# Tuning a minibinder against a phosphoribosylanthranilate isomerase

The target was N-(5'-phosphoribosyl)anthranilate isomerase from Verrucomicrobiota, an enzyme of tryptophan biosynthesis. The binder was a helical miniprotein of 65 residues.

Target sequence, possibly a single domain: MMLADVKVKCCGLTREEDVDLVLDLGADYCGFIVYPNSPRGLTLERAIQLAARVPESKRVLVDVAPTPDQIARYAASGFARIQLHGRGEETQGEIEGWASFSGPKRLWYAPRLRPGEPFPEAVLSSVDTILLDAFSSNQIGGTGQTGDWSGFAEFQRAYPATTWILAGGLNPQNVSEAIERSGARHIDVNSGVESAPGIKNPEKLQALFRVLKSDR

Starting binder: KEISKEMAQWMVGILKTAHEEGLAMTEKQKKEYEIVKDFRESNPGMDEEKSIEILRKLLQEVLDE

Structure prediction before any mutation:
């Protein structure tokens, strides 16, 4: 698989200049976090304002264990994708509730899984897309740690009808090996391309996209 | 595809907020909201747990169509 065929999400965007830069570099998705306890967290109003710079099909709104009120508002906010992280105790009914307003194609589900835990297949009846932070399923994306890439490959192989997104510690130095070992066709980058939480580093972003665009 | 009690609780909550705040709804969601609205109007003061179980069944009938 050519690295240029991998879809790239840049998450935790908090500044106009960082949004513009990742788009110019060719990001397939731009992530905006509205979870208040994230160091990259935005109000919904601020996330909408920033996202207005991004084509709707590339906009991803990110939260943790939302309420019904929040889901209703998120679905109406002009984001093509809504990425929801679990806390590890969600029932199937709750996840179905999260998907009920937009259907399985719009919801990106990020479960909290311990290493070695079997993936609960029932979730896949409600969502088409799973994001795995391969080292730290207990933390919300962009932890800066490298993940268990062979474990990701096992999930992707076991459930080939699902779209799998690899997250967790991806950076310009490890992304090529991560893709090779995981077989991922979709990746999520956050802290690995930052100077500080919520502040993207232009040199790291440029280096990342150079690796991903390995063409002549 | 089976609607659980929990899923119905979420659907009712989401539909209520979407309506109250004038948020966009699909035609299916508008139909689902009308079911919830008509039920609530016909059964004022009913216990919420009992209401959700009945609404679950009514919403399931729409899905099965």
């Amino acid at each position: 698989m050519m690295l240029a065929d991998v879809k790239v999400k840049c998450c935790g965007l908090t500044r106009e200049e960082d949004v513009d830069l990742v788009l110019d570099l060719g990001a397939d998705y731009c992530g905006f976090i509205v979870y208040p306890n994230s160091p990259r967290g935005l109000t919904l109003e601020r996330a909408i304002q920033l996202a207005a710079r991004v084509p709707e099909s590339k906009r991803v709104l990110v939260d943790v264990a939302p309420t019904p009120d929040q889901i209703a508002r998120y679905a109406a906010s002009g984001f093509a994708r809504i990425q929801l992280h679990g806390r590890g105790e969600e029932t199937q009914g709750e996840i179905e509730g999260w998907a009920s307003f937009s259907g399985p194609k719009r919801l990106w589900y990020a479960p909290r899984l311990r290493p070695g835990e079997p993936f609960p297949e029932a979730v896949l009846s409600s969502v088409d897309t799973i994001l795995l932070d391969a080292f730290s399923s207990n933390q919300i994306g962009g932890t800066g740690q490298t993940g268990d890439w062979s474990g990701f490959a096992e999930f992707q192989r076991a459930y080939p009808a699902t779209t799998w997104i690899l997250a967790g510690g991806l950076n310009p130095q490890n992304v090529s090996e991560a893709i090779e070992r995981s077989g991922a066709r979709h990746i999520d980058v956050n802290s690995g391309v930052e100077s500080a939480p919520g502040i993207k580093n232009p040199e790291k972003l440029q280096a990342l996209f150079r690796v991903l665009k390995s063409d002549r | 595809k089976e609607i659980s009690k929990e899923m119905a609780q979420w659907m009712v909550g989401i539909l209520k907020t979407a309506h109250e705040e004038g948020l966009a709804m699909t035609e299916k969601q508008k139909k689902e909201y009308e079911i919830v609205k008509d039920f609530r109007e016909s059964n004022p003061g009913m216990d919420e747990e009992k209401s959700i179980e009945i609404l679950r069944k009514l919403l399931q009938e729409v899905l099965d169509e």

The site lay mainly on two helical stretches of the target. One carried P68, D69, I71, A72, R73 and A76, and the other carried G93, E94, E96, G97, W98, S100 and F101, with the loop residue T91 just before it. The binder initially laid its first helix across this surface, with further contacts from the following loop and second helix.

All structures and binding effects here were inferred by computation, and none was observed experimentally. At each step, a script mutated the parent sequence, meaning the best design so far, and the variant was compared with that parent.

## Step 1

E6->R was computed to be strongly unfavorable. In the binder's first helix, E6 had hydrogen-bonded to target T91 and rested against G93. With arginine, the model found no reliable bound arrangement. A carboxylate can accept a hydrogen bond from a threonine hydroxyl, whereas arginine's bulkier tip only donates, which may explain the loss.

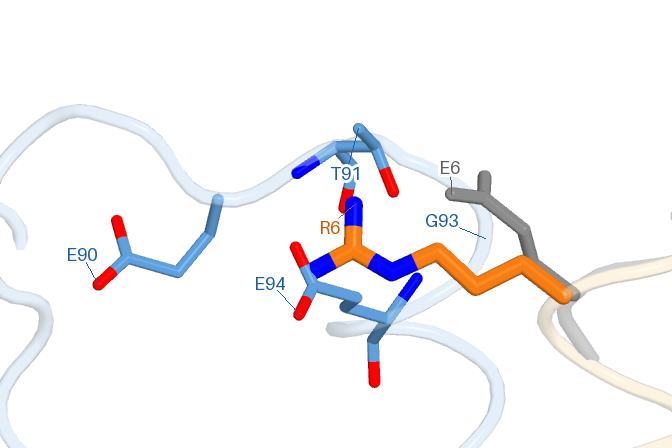
E6->R, overlaid on the parent's pose near target E90, T91, G93 and E94, with the old side chain gray, the new one orange and target residues blue. The close-ups each come from a single predicted structure, whose polar contacts are dashed; only those that persist from model to model count as bonds in the text.

## Step 2

The calculation disfavored E2->K/S4->N/E6->D/G13->P. The binder's shorter D6 still hydrogen-bonded to target T91, while its N-terminal positions 2 and 4 had little contact before or after. Binder P13 gained packing against target P68, but proline interrupts a helix's backbone hydrogen bonds. That was a plausible cost, though it was not tested alone.

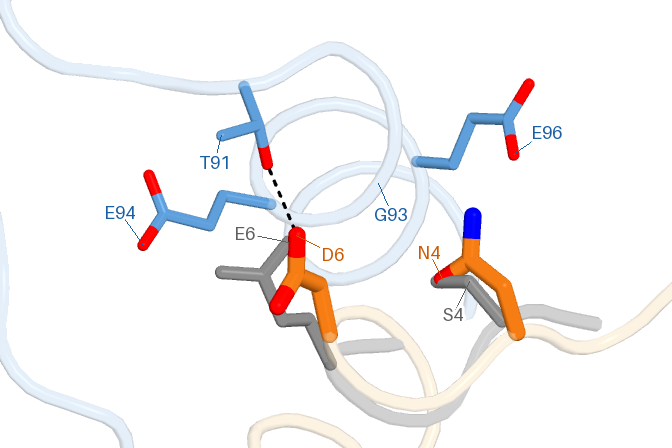
E6->D and S4->N beside target T91, G93, E94 and E96.

## Step 3

With E6->L/W10->H/L23->M/Q29->L, the binder was far less likely to bind, by the model, and could not be placed with confidence. Its W10 had lain broadly across the target, including P68, I71, G97 and W98, and histidine offers a smaller, more polar ring. The new leucine side chains also could not replace the hydrogen bonds to target T91 and the F101 backbone. Any of these changes could have contributed.

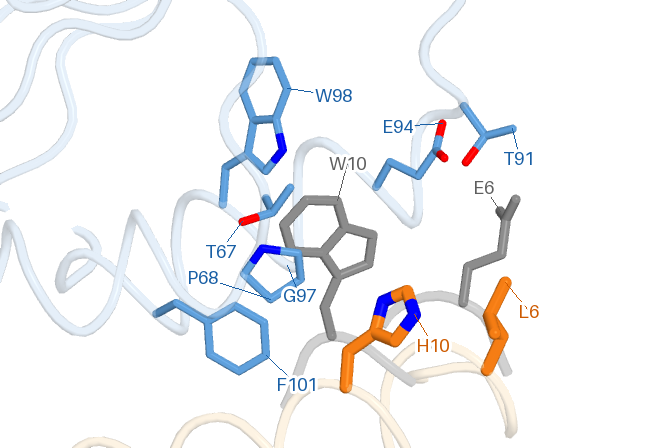
W10->H and E6->L among target T67, P68, T91, E94, G97, W98 and F101.

## Step 4

E2->D/S4->R/E6->G/E21->R was heavily disfavored by the calculation, and no dependable complex emerged. Glycine removed the side chain that had reached target T91. At the other end of the helix, binder E21 had formed a salt bridge with target R73, so arginine would have put like charges together. The variant thus altered polar contacts at both ends, and their effects could not be separated.

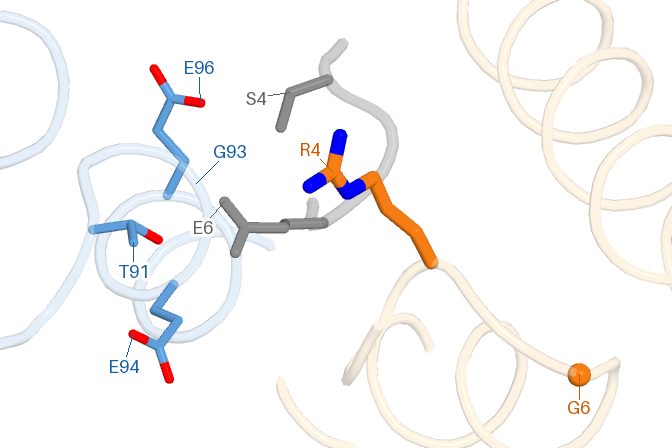
E6->G and S4->R, overlaid on the parent's pose near target T91, G93, E94 and E96.

## Step 5

A18->G proved sharply unfavorable in the computation, leaving the binder's position uncertain. Its A18 had only grazed target A72 and F101, so the contacts hardly explained so large an effect. Glycine probably made the first helix less stable, and the missing methyl group may also have left a small cavity.

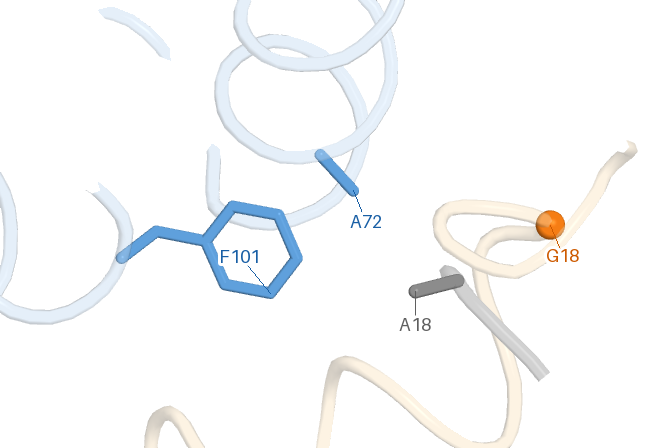
A18->G, overlaid on the parent's pose beside target A72 and F101.

## Step 6

G13->A made the design more likely to bind, by the model. Binder G13 had scarcely reached target P68, whereas alanine's methyl group packed against its ring. Alanine also suits a helix better than glycine. The proline of step 2 had made this contact too, so the gain probably depended on adding it while preserving the helix. A13 was carried into the new parent sequence.

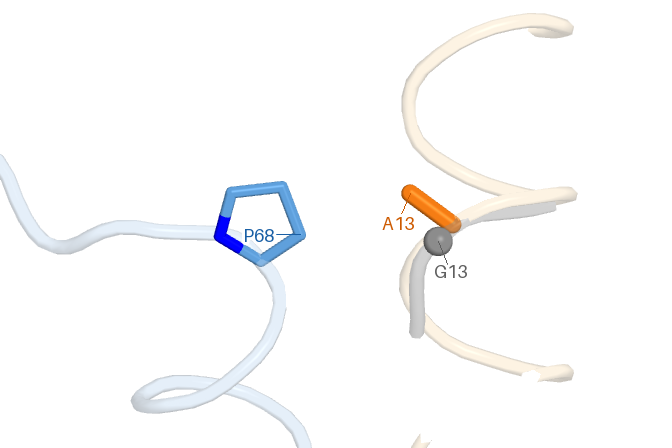
G13->A next to target P68.

## Step 7

For K1->R/E6->Y/M7->I/W10->Y, the computed effect was very unfavorable, with no trustworthy binding mode. Arginine preserved the charge that binder K1 had paired with target E96. However, branched isoleucine replaced the flexible methionine lying on target E96 and S100, and tyrosines replaced both the carboxylate at T91 and the broad indole against I71 and W98. Poorer fit was a reasonable guess, but no single cause was isolated.

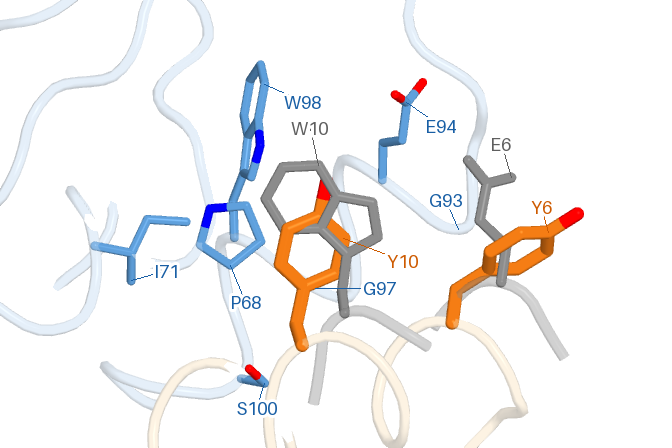
W10->Y and E6->Y with target P68, I71, G93, E94, G97, W98 and S100.

## Step 8

The calculation strongly disfavored L23->A. From the loop after the binder's first helix, L23 had covered target A72, R73 and A76. Alanine left no well-defined complex, probably because it was too short to bury those small nonpolar side chains and the hydrocarbon stem of the arginine.

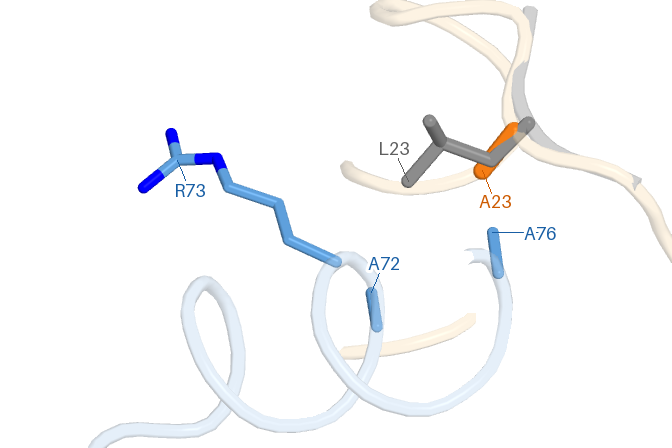
L23->A, overlaid on the parent's pose near target A72, R73 and A76.

## Step 9

By the model, E6->N/M11->R/L23->Y/A24->S was much less likely to bind, and its placement was unresolved. Binder position 6 lost its carboxylate, and position 11 gained a charge where methionine had rested on target S100. Tyrosine may have been too large or polar for the leucine's patch, while binder A24 had only brushed target A76. The blame could not be divided among them.

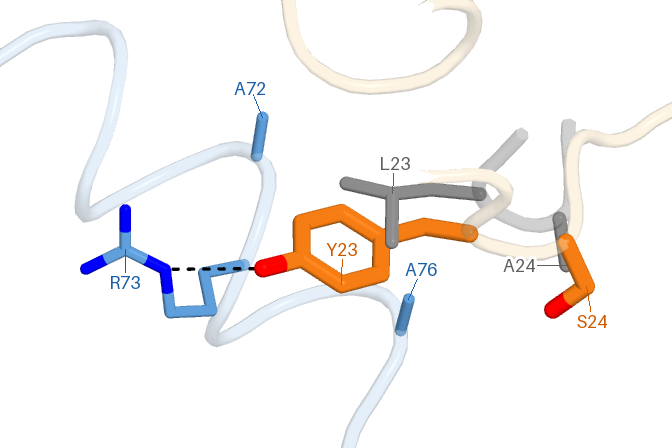
L23->Y and A24->S beside target A72, R73 and A76.

## Step 10

K16->E/T17->A/Q29->N/L63->Y was computed to be favorable. Binder A17 still touched target D69 but gave up threonine's hydrogen bond to it and the contact with A72. In the binder's second helix, N29 stayed against target F101 without the former backbone hydrogen bond. Binder E16 made no lasting contact, and Y63, in the third helix, just reached target S100.

Elsewhere, binder M7 gained packing on target G93, and E21 on R73, although E21 also approached the negative D69. These mixed changes did not clearly explain the gain, though alanine may have steadied the helix. All four mutations were kept.

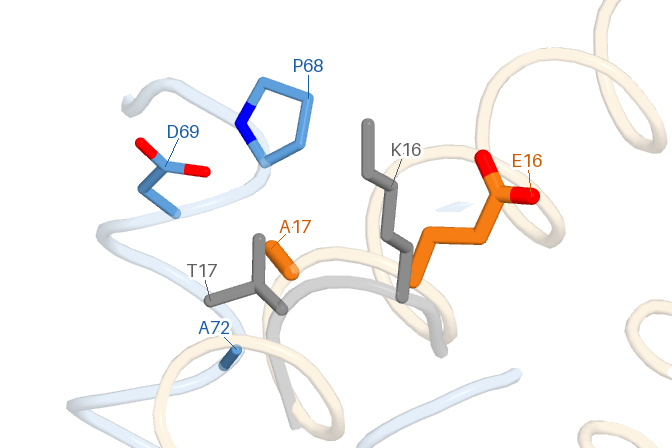
T17->A and K16->E near target P68, D69 and A72.

## Step 11

A large unfavorable change was computed for I14->M/L15->F/K28->A/Y63->N, and the model could not settle on a bound position. Binder I14 had nestled among target P68, I71, A72 and F101, with L15 also against F101. Both replacements were hydrophobic, so their shapes may have fitted poorly. Binder K28 and Y63 had merely skimmed target S100, but their roles were not tested separately.

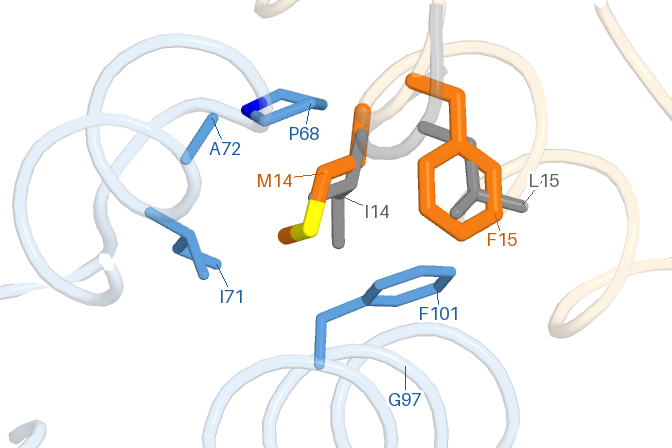
I14->M and L15->F among target P68, I71, A72, G97 and F101.

## Step 12

E34->Q was computed to be essentially neutral. Neither side chain at this position in the binder's second helix held a contact with the target, consistent with the charge mattering little there. The parent sequence kept E34.

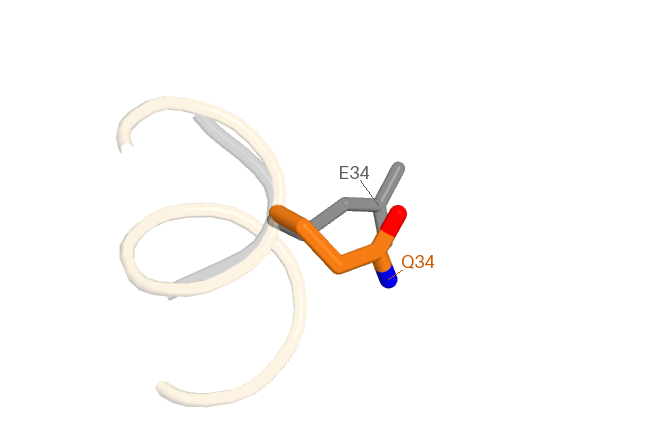
E34->Q, with no target residue near enough to be drawn.

## Step 13

E6->A/A17->R/E21->L/N29->H left the design far less likely to bind, by the model. Binder R17 gained a salt bridge to target D69, binder K1 gained a hydrogen bond to target S126, and H29 stayed on target F101. However, A6 lost the hydrogen bond to target T91, and L21 touched target R73 without pairing with its charge. The new polar contacts apparently did not make up for what was lost.

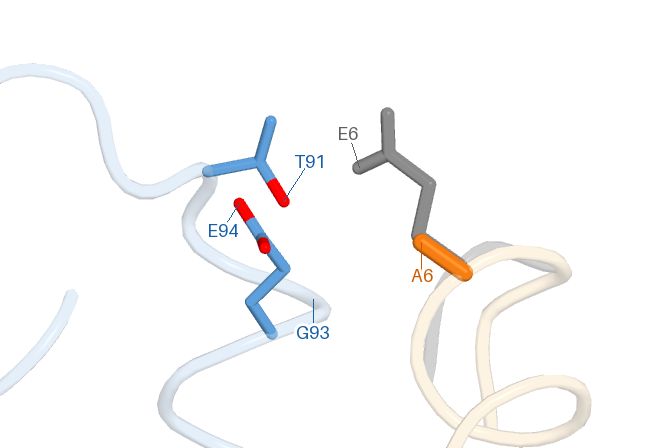
E6->A beside target T91, G93 and E94.

## Step 14

The calculation favored H19->D/E20->K/E32->F/D47->P. Binder positions 19 and 20 in the first helix and 47 in a loop had no persistent target contact before or after. In the second helix, F32 came lightly against target S100, and N29 gained a hydrogen bond to the backbone of target F101. The benefit may have been indirect, through a better-positioned helix or a stiffer loop, but no mutation could be credited alone. All four entered the parent sequence.

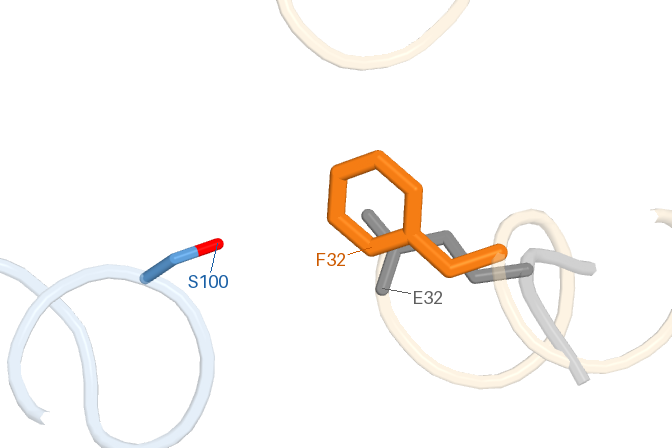
E32->F near target S100.

## Step 15

E6->W/M7->T/E21->F/L23->F was strongly disfavored by the calculation. Binder W6 lost the hydrogen bond to target T91, and F21 traded the R73 salt bridge for contact with target D69. Binder T7 hydrogen-bonded to target E96 but left G93, while W10 shifted from target I71 toward G93. Binder F23 retained the leucine's partners, so the lost polar contacts and displaced tryptophan seemed the likelier causes.

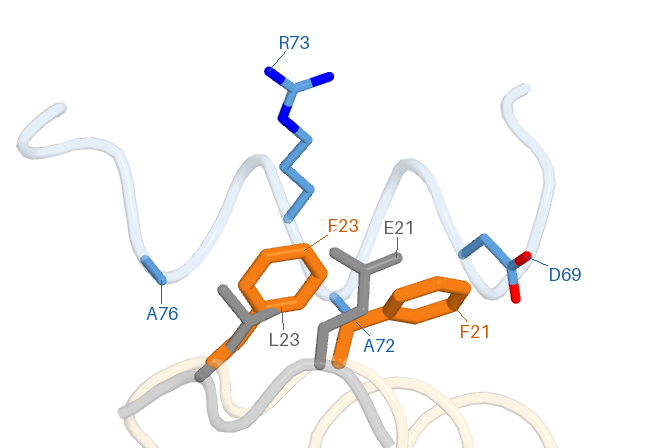
L23->F and E21->F with target D69, A72, R73 and A76.

## Step 16

With L15->Q, the design became much less likely to bind, by the model. Both side chains in the binder's first helix touched target F101, so the contact alone did not explain the result. Glutamine probably placed a polar amide where leucine had offered a nonpolar surface to the ring, and it may also have disturbed the binder's own core.

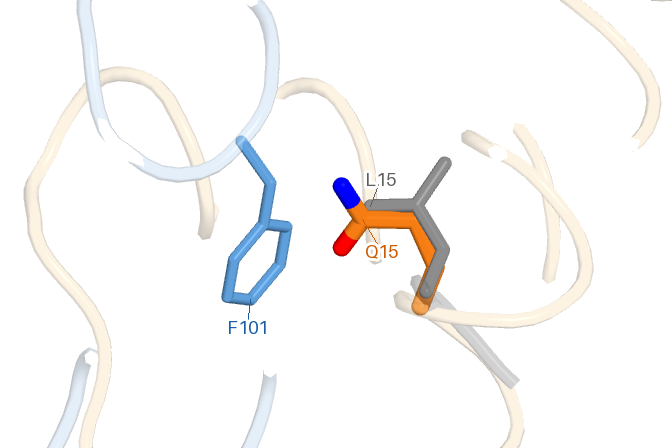
L15->Q against target F101.

## Step 17

W10->Y/A13->P/L23->I/F32->M came out as highly unfavorable in the calculation. Binder Y10 kept target E94 but lost tryptophan's contacts with P68, I71 and W98. Binder I23 no longer reached target A76, I14 slipped off target A72, and M32 lost the faint contact with target S100, although M25 gained one with target F101. Binder P13 still met target P68 but probably strained the helix. Together these suggested a looser hydrophobic fit.

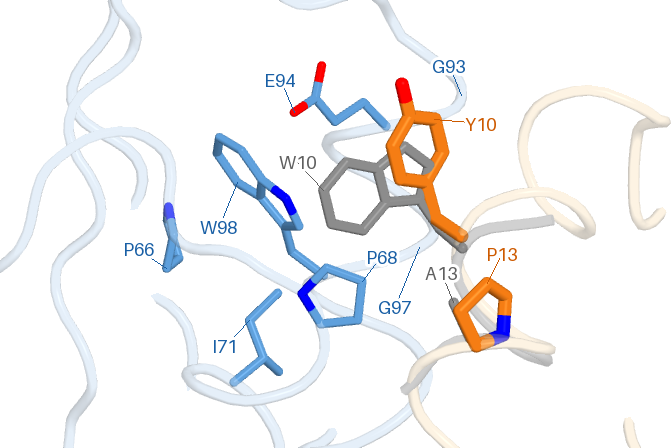
W10->Y and A13->P among target P66, P68, I71, G93, E94, G97 and W98.

## Step 18

The computed effect of M7->Q/N29->Q/I35->A/D38->E was strongly unfavorable. Binder Q7 left target G93 and hydrogen-bonded to S100, while Q29 kept asparagine's interactions with target F101. Binder M11 gained contact with F101 as A18 lost it, and Y63 bonded to the target's S100 backbone. These exchanges did not readily explain the drop. Binder positions 35 and 38 lay off the interface, though shrinking I35 may have weakened the fold.

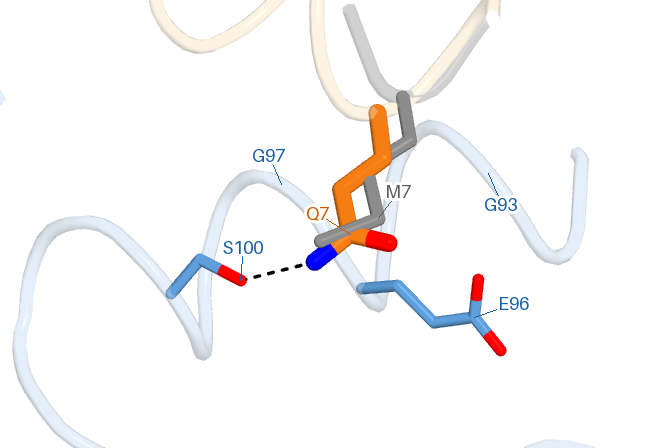
M7->Q beside target G93, E96, G97 and S100.

## The resulting design

The best design came from step 14 and combined G13->A, K16->E/T17->A/Q29->N/L63->Y and H19->D/E20->K/E32->F/D47->P. By the model, it was far more likely to bind than the starting sequence, and its interface was predicted with confidence.

Final binder: KEISKEMAQWMVAILEAADKEGLAMTEKNKKFYEIVKDFRESNPGMPEEKSIEILRKLLQEVYDE

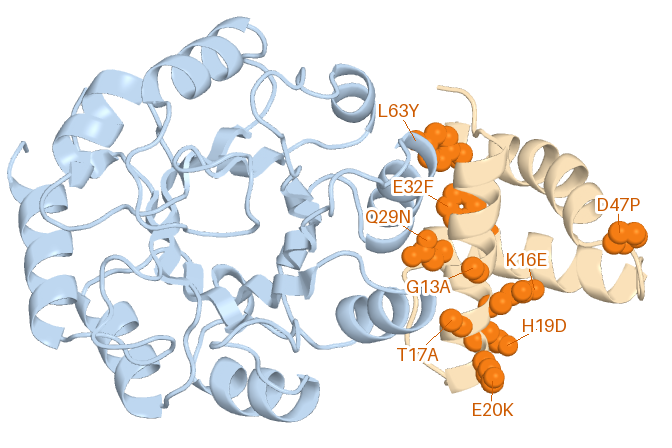
The whole final complex, with the target pale blue, the binder pale orange and side chains differing from the start as orange spheres.

## What this target wanted from a binder

The predictions favored a stable first helix with a closely fitted nonpolar face. Binder W10 spread over target P68, I71, E94 and W98, I14 sat between P68 and F101, L15 met F101, and the loop's L23 covered A72, R73 and A76. Single mutations supported leucine at 15 and 23 and alanine over glycine at 13 and 18. The case for M7, W10 and I14 rested on their contacts and on combined mutations.

Around that face, the predictions favored glutamate at binder position 6 for target T91, glutamate at 21 for target R73, and an amide at 29 beside the target's F101 backbone. Among these, only position 6 was mutated alone. Binder position 17 did not need a polar bond to target D69.

The changes to avoid, by the model, were glycine or probably proline within the first helix, smaller or more polar side chains at the main hydrophobic contacts, and loss of the two acidic anchors. Extra hydrogen bonds or salt bridges did not rescue variants that disturbed these features.